The target is polyketide hydroxylase, possibly a single domain of it: MVGADPDTAVVPDGVVLNGEPGSRAPHLWMRRGGARISTLDLYERAMVLLSSESGGWHAAGAEVAASLSVPLDSYRVGAGTGADLAPEPGPEWAAAHGITPSGAVLVRPDGFVAWRHEGESADPAKSLREAVTRVLSRD

The starting design is an 80-residue minibinder: SKLQRDFARAKRKITAKFLKAGEKLDRAQRKNPGDKKKNDKAMAQLRKDAAPHRRALRAEYEKYDRKLKEEKRRARRRGQ

The predicted pose of the binder on its target:
């Protein structure tokens, strides 16, 4: 089971939280501007896009939110100064969601994974637009 | 362990409430395919319905993390 922390892989309800669409997004501790947060804290206002700084997903999130006129919060996860969230020691965040560092995951406001893209996309804005349209049942 | 079982029980109860909110969204989307206004409203309602359950789940993770650290600290003292 790639990307699962052995201590968190045992979920007594029989649910393996690995970022699969339709499942609850895994909880992870992160730092946001020096404050500790749970990833669950992100799913408050809108749909959430999680990605690293690479792969163009963050910019795609802004483009799609504007073009579809939908609330979409986008967070870059990583150790660099351009990231919005820094993971604490523990399970690797991308692997915990079943993606590579070049991928992205889209989470509903109830904390359930709606869609993910494992790695790079040749056109992240197109990929994300199609996903958001489908998730909001606009097509 | 007892700590893990208690945590799992709490998560299961909260998760069931999330599923009810998700079922409501599913029904609205099936009833109104392609209807931007109604489906945007259904998604906004999902957010509102899920918020207290998300906060409860968040609190359970905080509690579990705290208790796990306490157990690790006690185990180190016994092993030293």

All structures and changes in binding described here were computed, and none was measured.

## Design 1: P33->L

P33->L was made to the starting design, the first template, and the predicted outcome was a large decline in binding. Binder P33, in the loop between the two helices, had only grazed target S137, yet the variant could not be placed reliably on the target. That faint contact explains little, though proline's rigid ring may have helped shape the loop.

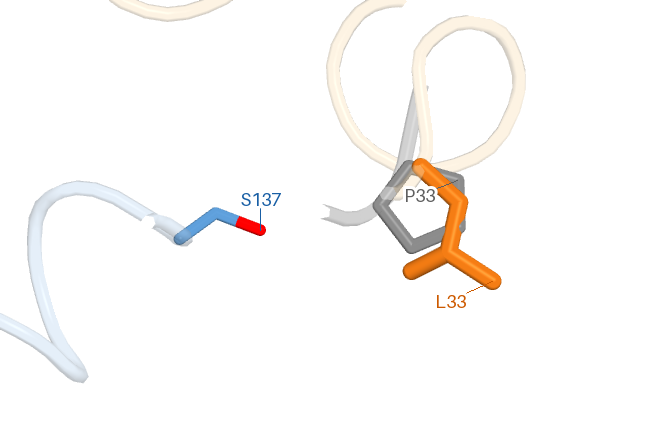
P33->L laid onto the template's pose near target S137, with the old side chain gray, the new one orange and target residues blue. Only one of the repeated predictions is pictured each time, with dashes for its possible hydrogen bonds; some don't hold up in repeat predictions, and the text doesn't count them.

## Design 2: A8->S/L25->E/E62->D

In the A8->S/L25->E/E62->D variant, predicted recognition of the target was far poorer than in the template. Binder A8 and E62 had only brushed target D13 and W29, respectively, while L25 in helix 1 had rested against target R108. Glutamate might seem a natural partner for that arginine, but no dependable pose emerged, and the three changes could not be judged separately.

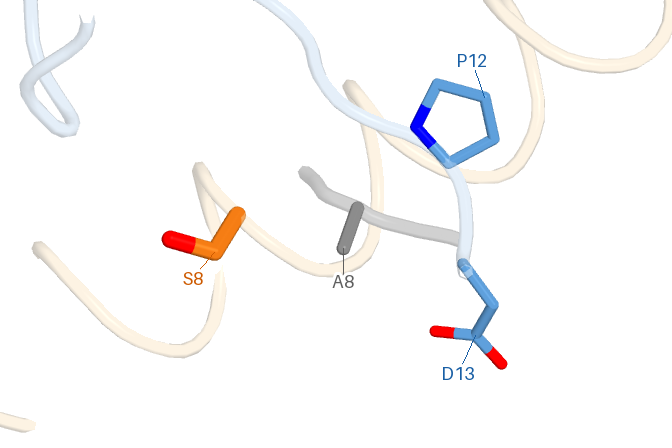
A8->S beside target P12 and D13.

## Design 3: L25->Y/N39->L/R58->Q

Following L25->Y/N39->L/R58->Q, the target was expected to be bound far more weakly. Besides replacing the leucine against target R108, this altered two polar residues in helix 2. Binder N39 had hydrogen-bonded to the backbone of target S137, and R58 had formed a salt bridge with target D41 while lying against W29 and S38. Leucine's side chain cannot hydrogen-bond and glutamine has no charge, so either loss may have left the pose unresolved.

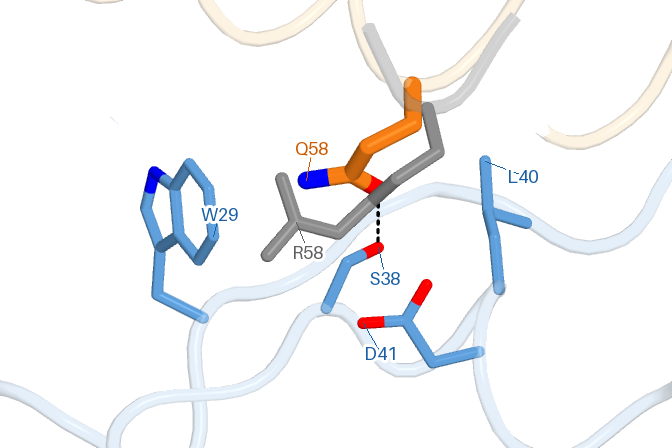
R58->Q among target W29, S38, L40 and D41.

## Design 4: P33->L/M43->E/R54->H

Variant P33->L/M43->E/R54->H was modelled as a severely compromised binder, with no reliable placement. Binder M43 had leaned on target P109 and L136, nonpolar company for a glutamate. Binder R54 had paired with target E44 and hydrogen-bonded to the backbone of Y43, a reach that histidine lacks. Still, P33->L had been just as damaging alone, so this said little about the other two changes.

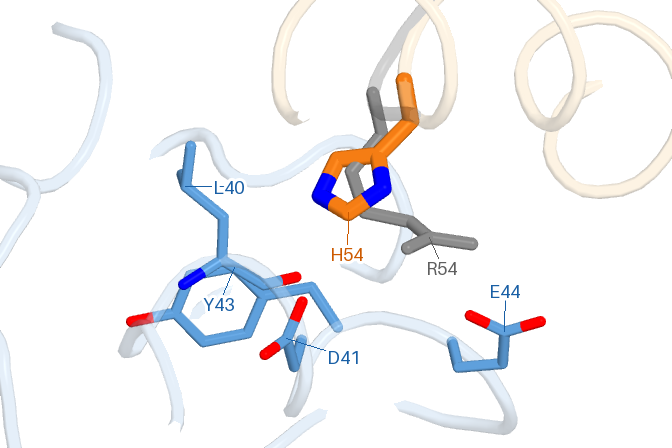
R54->H laid onto the template's pose near target L40, D41, Y43 and E44.

## Design 5: R12->N/R47->Y/R58->L

The binder received R12->N/R47->Y/R58->L, and predicted binding fell sharply. Its R12 had no lasting target contact, but R47 had stretched along target E44, R45 and P109, and R58 had paired with D41. Removing three positive charges, two of them beside target acids, may explain why no clear pose was found.

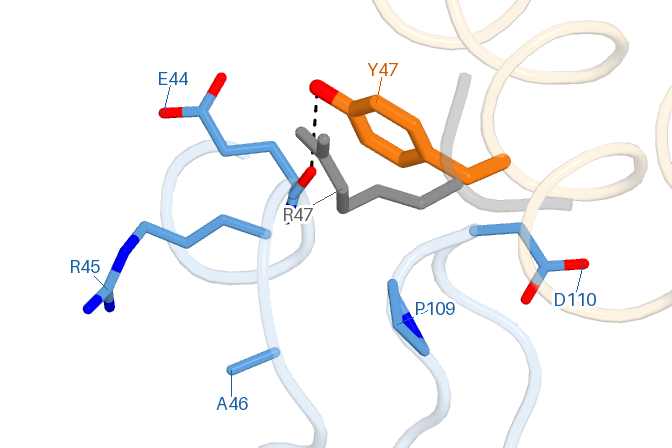
R47->Y near target E44, R45, P109 and D110.

## Design 6: L46->A/R54->N/D65->Y

With L46->A/R54->N/D65->Y, computed recognition was much poorer than the template's. All three positions lie on helix 2. Alanine removed most of a side chain that had touched target R108 and D110, while the other changes gave up the charges behind salt bridges to target E44 and R36. The pose became uncertain, and any of these losses could have contributed.

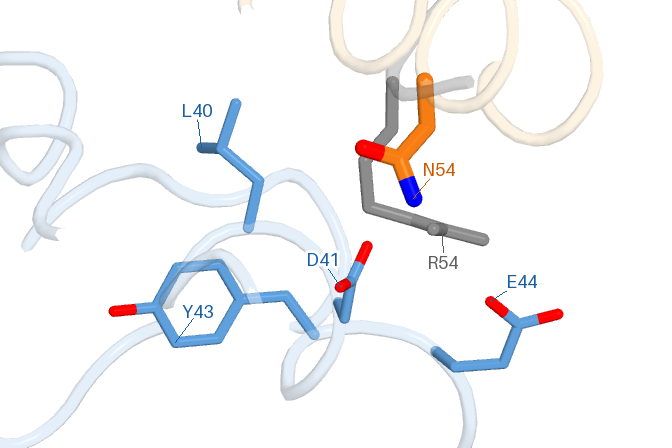
R54->N laid onto the template's pose beside target L40, D41, Y43 and E44.

## Design 7: Q29->M/D35->R/R54->L

After Q29->M/D35->R/R54->L, the target was predicted to be bound less well, and the binder shifted. Its M29 touched target L136, giving up glutamine's hydrogen bond to the V135 backbone, and R35 skimmed target S137 as aspartate had. Binder L54 lay against target D110, without arginine's bonds to Y43 and E44.

Elsewhere, binder D26 gained a salt bridge with target R108, but F18 left target D110 and N39 lost its hydrogen bond to the S137 backbone. The new pairing apparently could not make up for the lost ones.

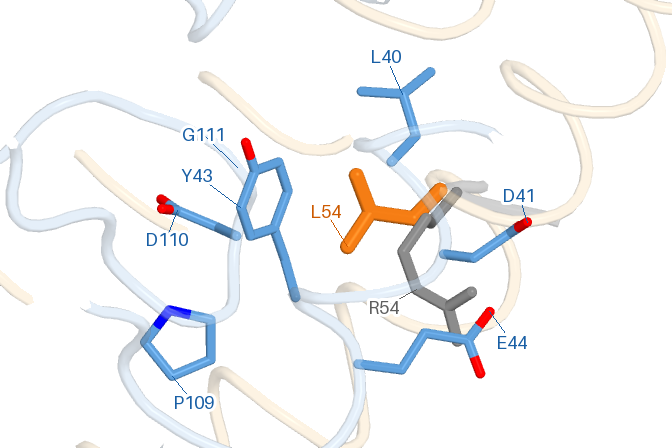
R54->L near target Y43, E44, P109 and D110.

## Design 8: A8->V/P33->G/M43->S

Variant A8->V/P33->G/M43->S behaved in the predictions as a much weaker binder, without a trustworthy pose. Valine added bulk near target D13, glycine probably loosened the binder's loop, and serine was short and polar where methionine had met target P109 and L136. The latter two are plausible causes, though neither was tried alone.

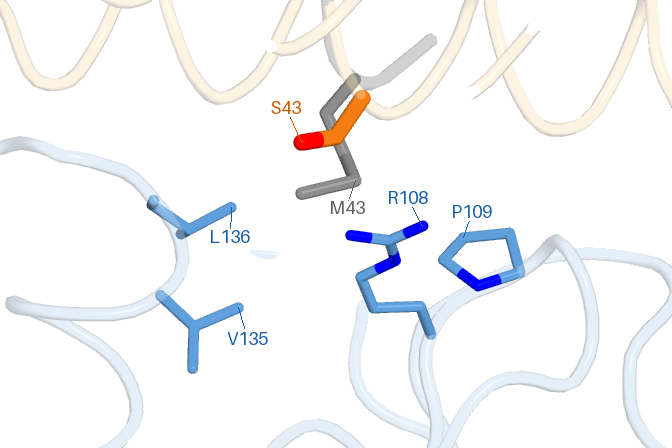
M43->S laid onto the template's pose near target R108, P109, V135 and L136.

## Design 9: D40->E

The change D40->E was made, and the computed outcome was a steep decline in binding. Binder D40, early in helix 2, had formed a salt bridge with target R138. Glutamate kept the charge and added just one methylene, yet held no stable contact. The pose moved, bringing binder F18 against target R24 while pulling Q29 off target S137 and K36 off R138. The salt bridge seemed to depend on length as well as charge.

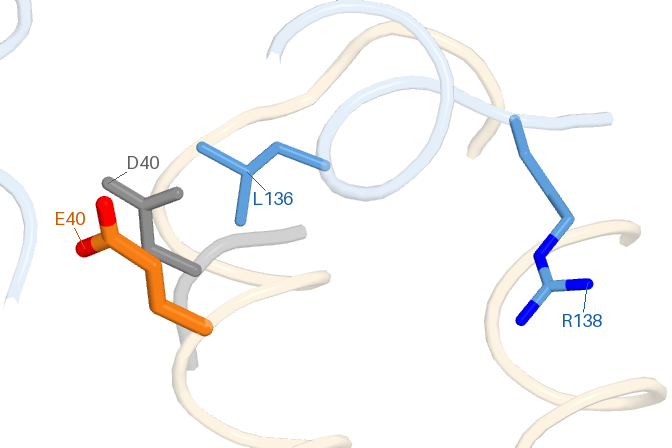
D40->E beside target L136 and R138.

## Design 10: R47->I/L57->F/Y61->M

In the R47->I/L57->F/Y61->M variant, expected recognition fell far below the template's. Binder L57 and Y61, a helical turn apart, had both touched target L40, with Y61 also meeting target H27 and hydrogen-bonding to R24. Phenylalanine may have crowded this patch, methionine lacked the ring and hydroxyl, and isoleucine shortened the side chain beside target E44, R45 and P109. No firm pose remained to distinguish these possibilities.

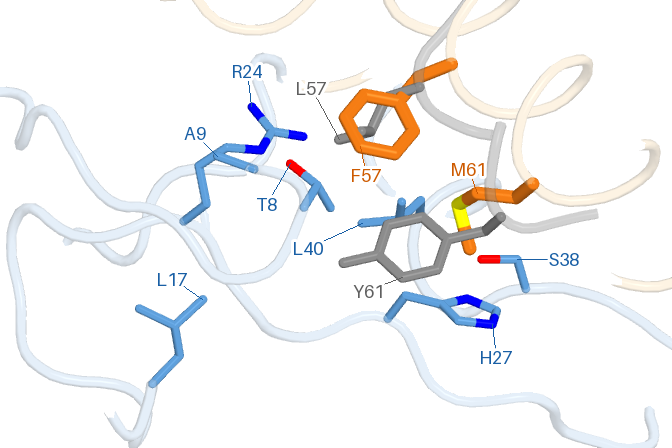
Y61->M and L57->F around target R24, H27 and L40.

## Design 11: A8->M/K36->Q/R58->N

Following A8->M/K36->Q/R58->N, the target was modelled as far less well bound, with the binder's position unclear. Glutamine removed a positive charge close to target R138, which would ordinarily ease repulsion. However, methionine added bulk near target D13, and asparagine could not replace binder R58's salt bridge with D41. Any benefit at position 36 was hidden.

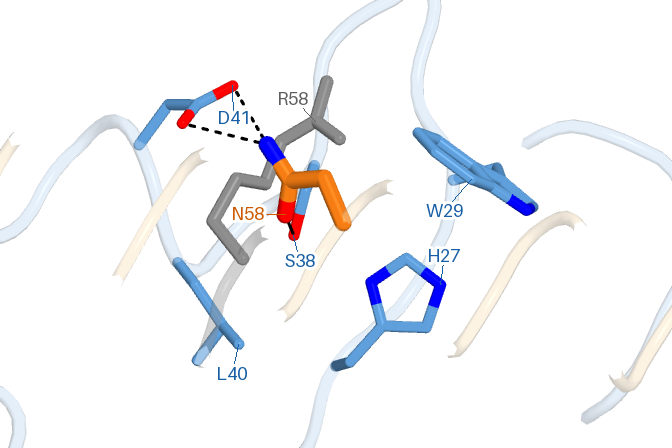
R58->N near target W29, S38 and D41.

## Design 12: D40->P

Variant D40->P was predicted to be a badly compromised binder and had no convincing pose. Proline removed the charge that paired with target R138, and it tends to distort helices. Together with the glutamate result, this suggested a specific need for aspartate here.

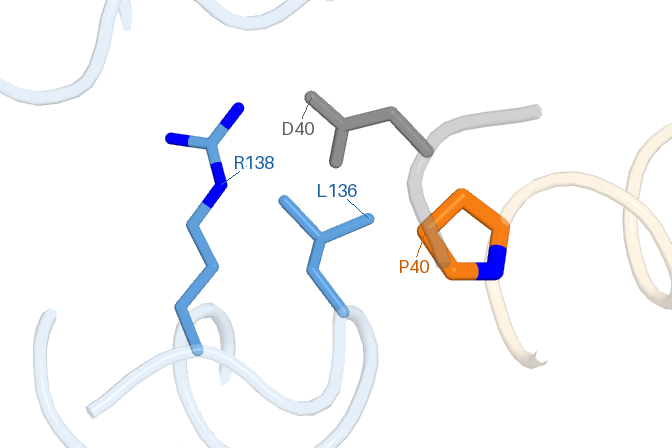
D40->P beside target L136 and R138.

## Design 13: K11->Y/K36->S/L46->M

The changes K11->Y/K36->S/L46->M were made, and the predicted outcome was an improvement in binding. Binder K11 and K36 had each sat near a like charge, target R24 and R138, respectively. Now Y11 settled against the nonpolar target P12 and V15, and S36 touched R138 without repelling it. Binder M46 kept leucine's contact with target D110 and exchanged R108 for P109.

More of helix 1 engaged too: binder F7 met target P12, R12 hydrogen-bonded to the D13 backbone, and T15 reached target R24, which L57 no longer touched. Less repulsion and new nonpolar contact probably helped, though no single change could take the credit. This design became the template.

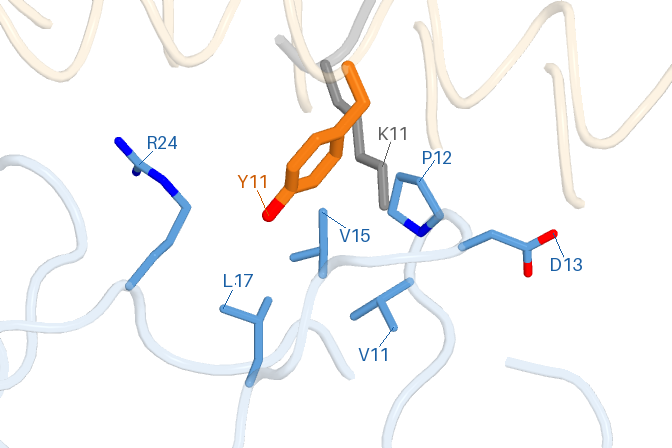
K11->Y among target P12, V15 and R24.

## Design 14: R54->I

In the R54->I variant, predicted recognition was poorer than in the new template. Isoleucine still touched target L40 and E44 and added D110, but lost Y43, including the hydrogen bond to its backbone. Binder L68 and K72 picked up target D7, the lysine through a salt bridge, while F7 and L25 lost target P12 and R108. Like leucine earlier, a nonpolar side chain seemed a poor substitute for arginine's long, polar reach.

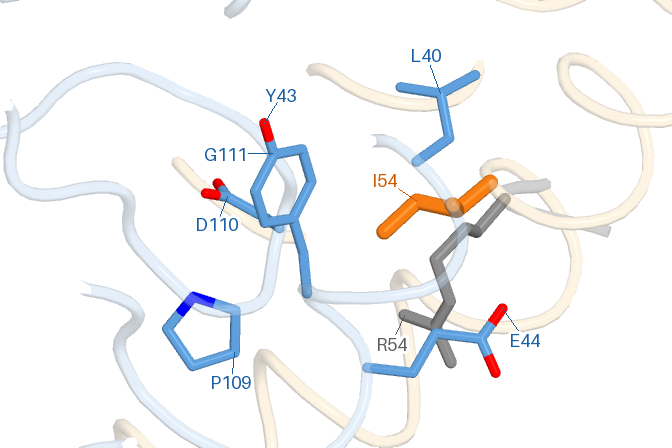
R54->I near target L40, Y43, E44 and D110.

## Design 15: A8->V/G34->N/Y61->K

After A8->V/G34->N/Y61->K, the target was expected to be bound much more poorly, and no pose was well supported. In this template, binder A8 sat against target P12, loop residue G34 lay at the edge of target S137 and D139, and Y61 hydrogen-bonded to the target V10 backbone while touching H27 and L40. Valine may have been too bulky, asparagine too restrictive for the loop, or lysine a poor stand-in for the ring.

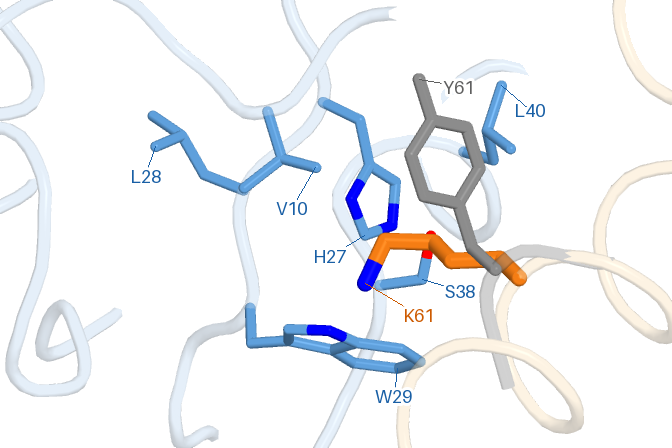
Y61->K laid onto the template's pose near target V10, H27 and L40.

## Design 16: N39->M/R58->H/Y61->H

Variant N39->M/R58->H/Y61->H came out as a far weaker predicted binder that could not be positioned with confidence. Methionine lacked the amide that let binder N39 hydrogen-bond to the target backbone, here at L136. Histidine, shorter than either residue it replaced and usually neutral, probably reproduced neither R58's salt bridge to target D41 nor Y61's bond to V10.

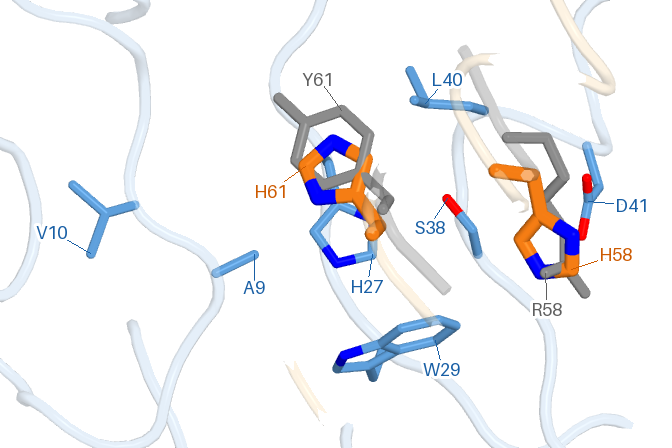
R58->H and Y61->H near target V10, H27, W29 and D41.

## Design 17: Y11->R

Y11->R was made to the template, and modelled binding declined greatly. Arginine formed a salt bridge with target D7, but abandoned P12 and V15 and put positive charge back beside target R24. The contacts gained by binder F7, R12 and T15 in design 13 disappeared, and L57 returned to target R24. This single change suggested that tyrosine helped seat the neighbouring stretch of helix 1.

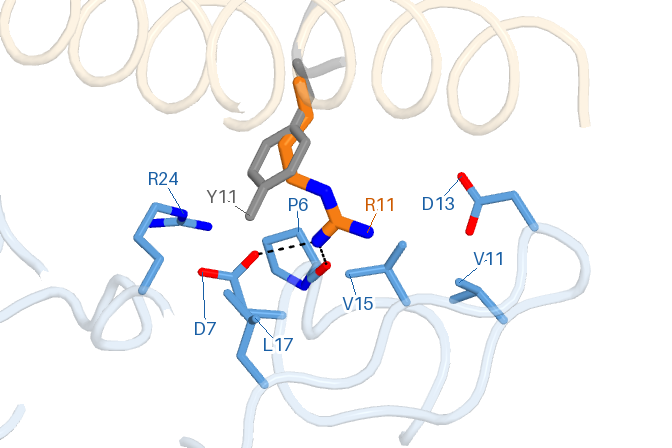
Y11->R near target D7, V15 and R24.

## Design 18: L19->V

With L19->V, computed recognition was about equal to the template's. Binder L19 in helix 1 had rested on target F112, whereas the shorter valine only grazed F112 and R24. That contact apparently contributed little, and the template kept its leucine.

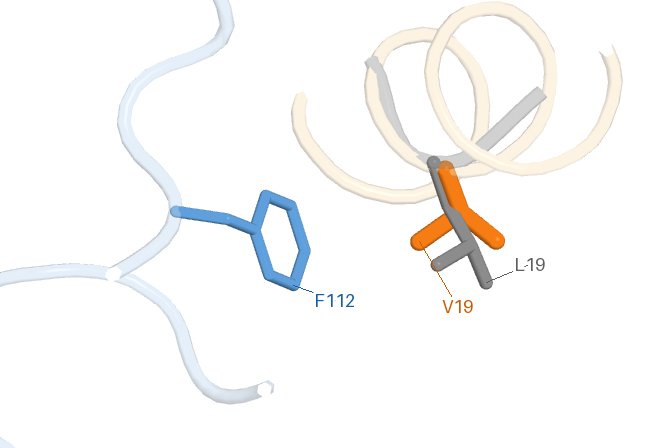
L19->V beside target F112.

## Design 19: F18->L

Following F18->L, the target was predicted to be bound better than by the template. Binder F18 had touched target R24 and D110, and leucine retained only R24. Binder M43 also lost its contact with target P109. These losses do not explain the gain, although a smaller side chain may have fitted more easily. The change was kept.

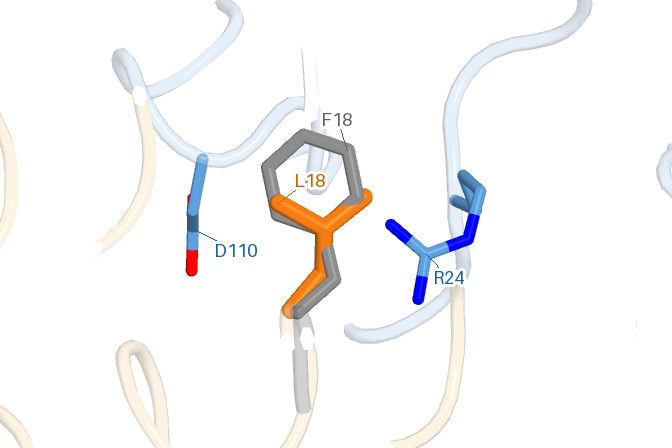
F18->L near target R24 and D110.

## What the predictions favor

The best design overall was design 19, carrying K11->Y/F18->L/K36->S/L46->M, and it was predicted to bind far better than the starting design: SKLQRDFARAYRKITAKLLKAGEKLDRAQRKNPGDSKKNDKAMAQMRKDAAPHRRALRAEYEKYDRKLKEEKRRARRRGQ

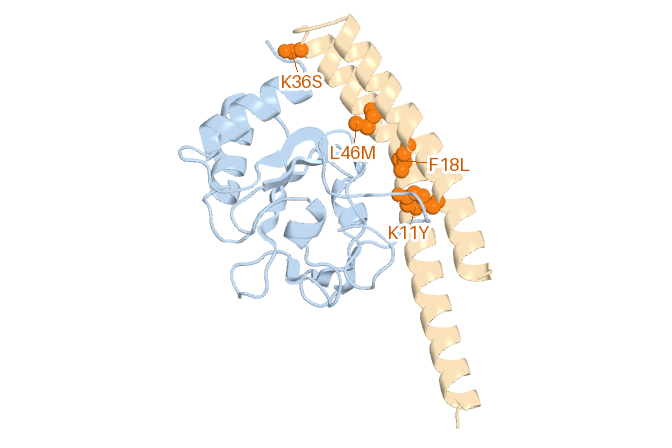
The final complex, with the target pale blue, the binder pale orange and side chains that differ from the start shown as orange spheres.

On binder helix 1, the predictions favor tyrosine at 11, lying against target P12 together with F7 and A8, over a positive charge near target R24. They prefer leucine to phenylalanine at 18 and tolerate either leucine or valine at 19. Around the loop, they favor keeping P33, along with Q29, G34 and N39, which hydrogen-bonded to the target backbone at V135 and S137.

On helix 2, the clearest preferences are aspartate at 40 for target R138 and arginine at 54 for the patch around target L40, Y43 and E44. The final interface also used binder R58 against target D41, D65 against R36, R47 along R45 and P109, and L57 and Y61 over L40. Changes to those five came only in combinations, so their individual weight is less certain. The same caution applies to the retained serine at 36 and methionine at 46.

The predictions argue against lengthening D40 or replacing it with proline, disturbing the loop proline, and trading the interface's polar anchors for nonpolar or shorter side chains. They favor a binder that covers the target's nonpolar spots and meets its charges with partners of the right sign and length.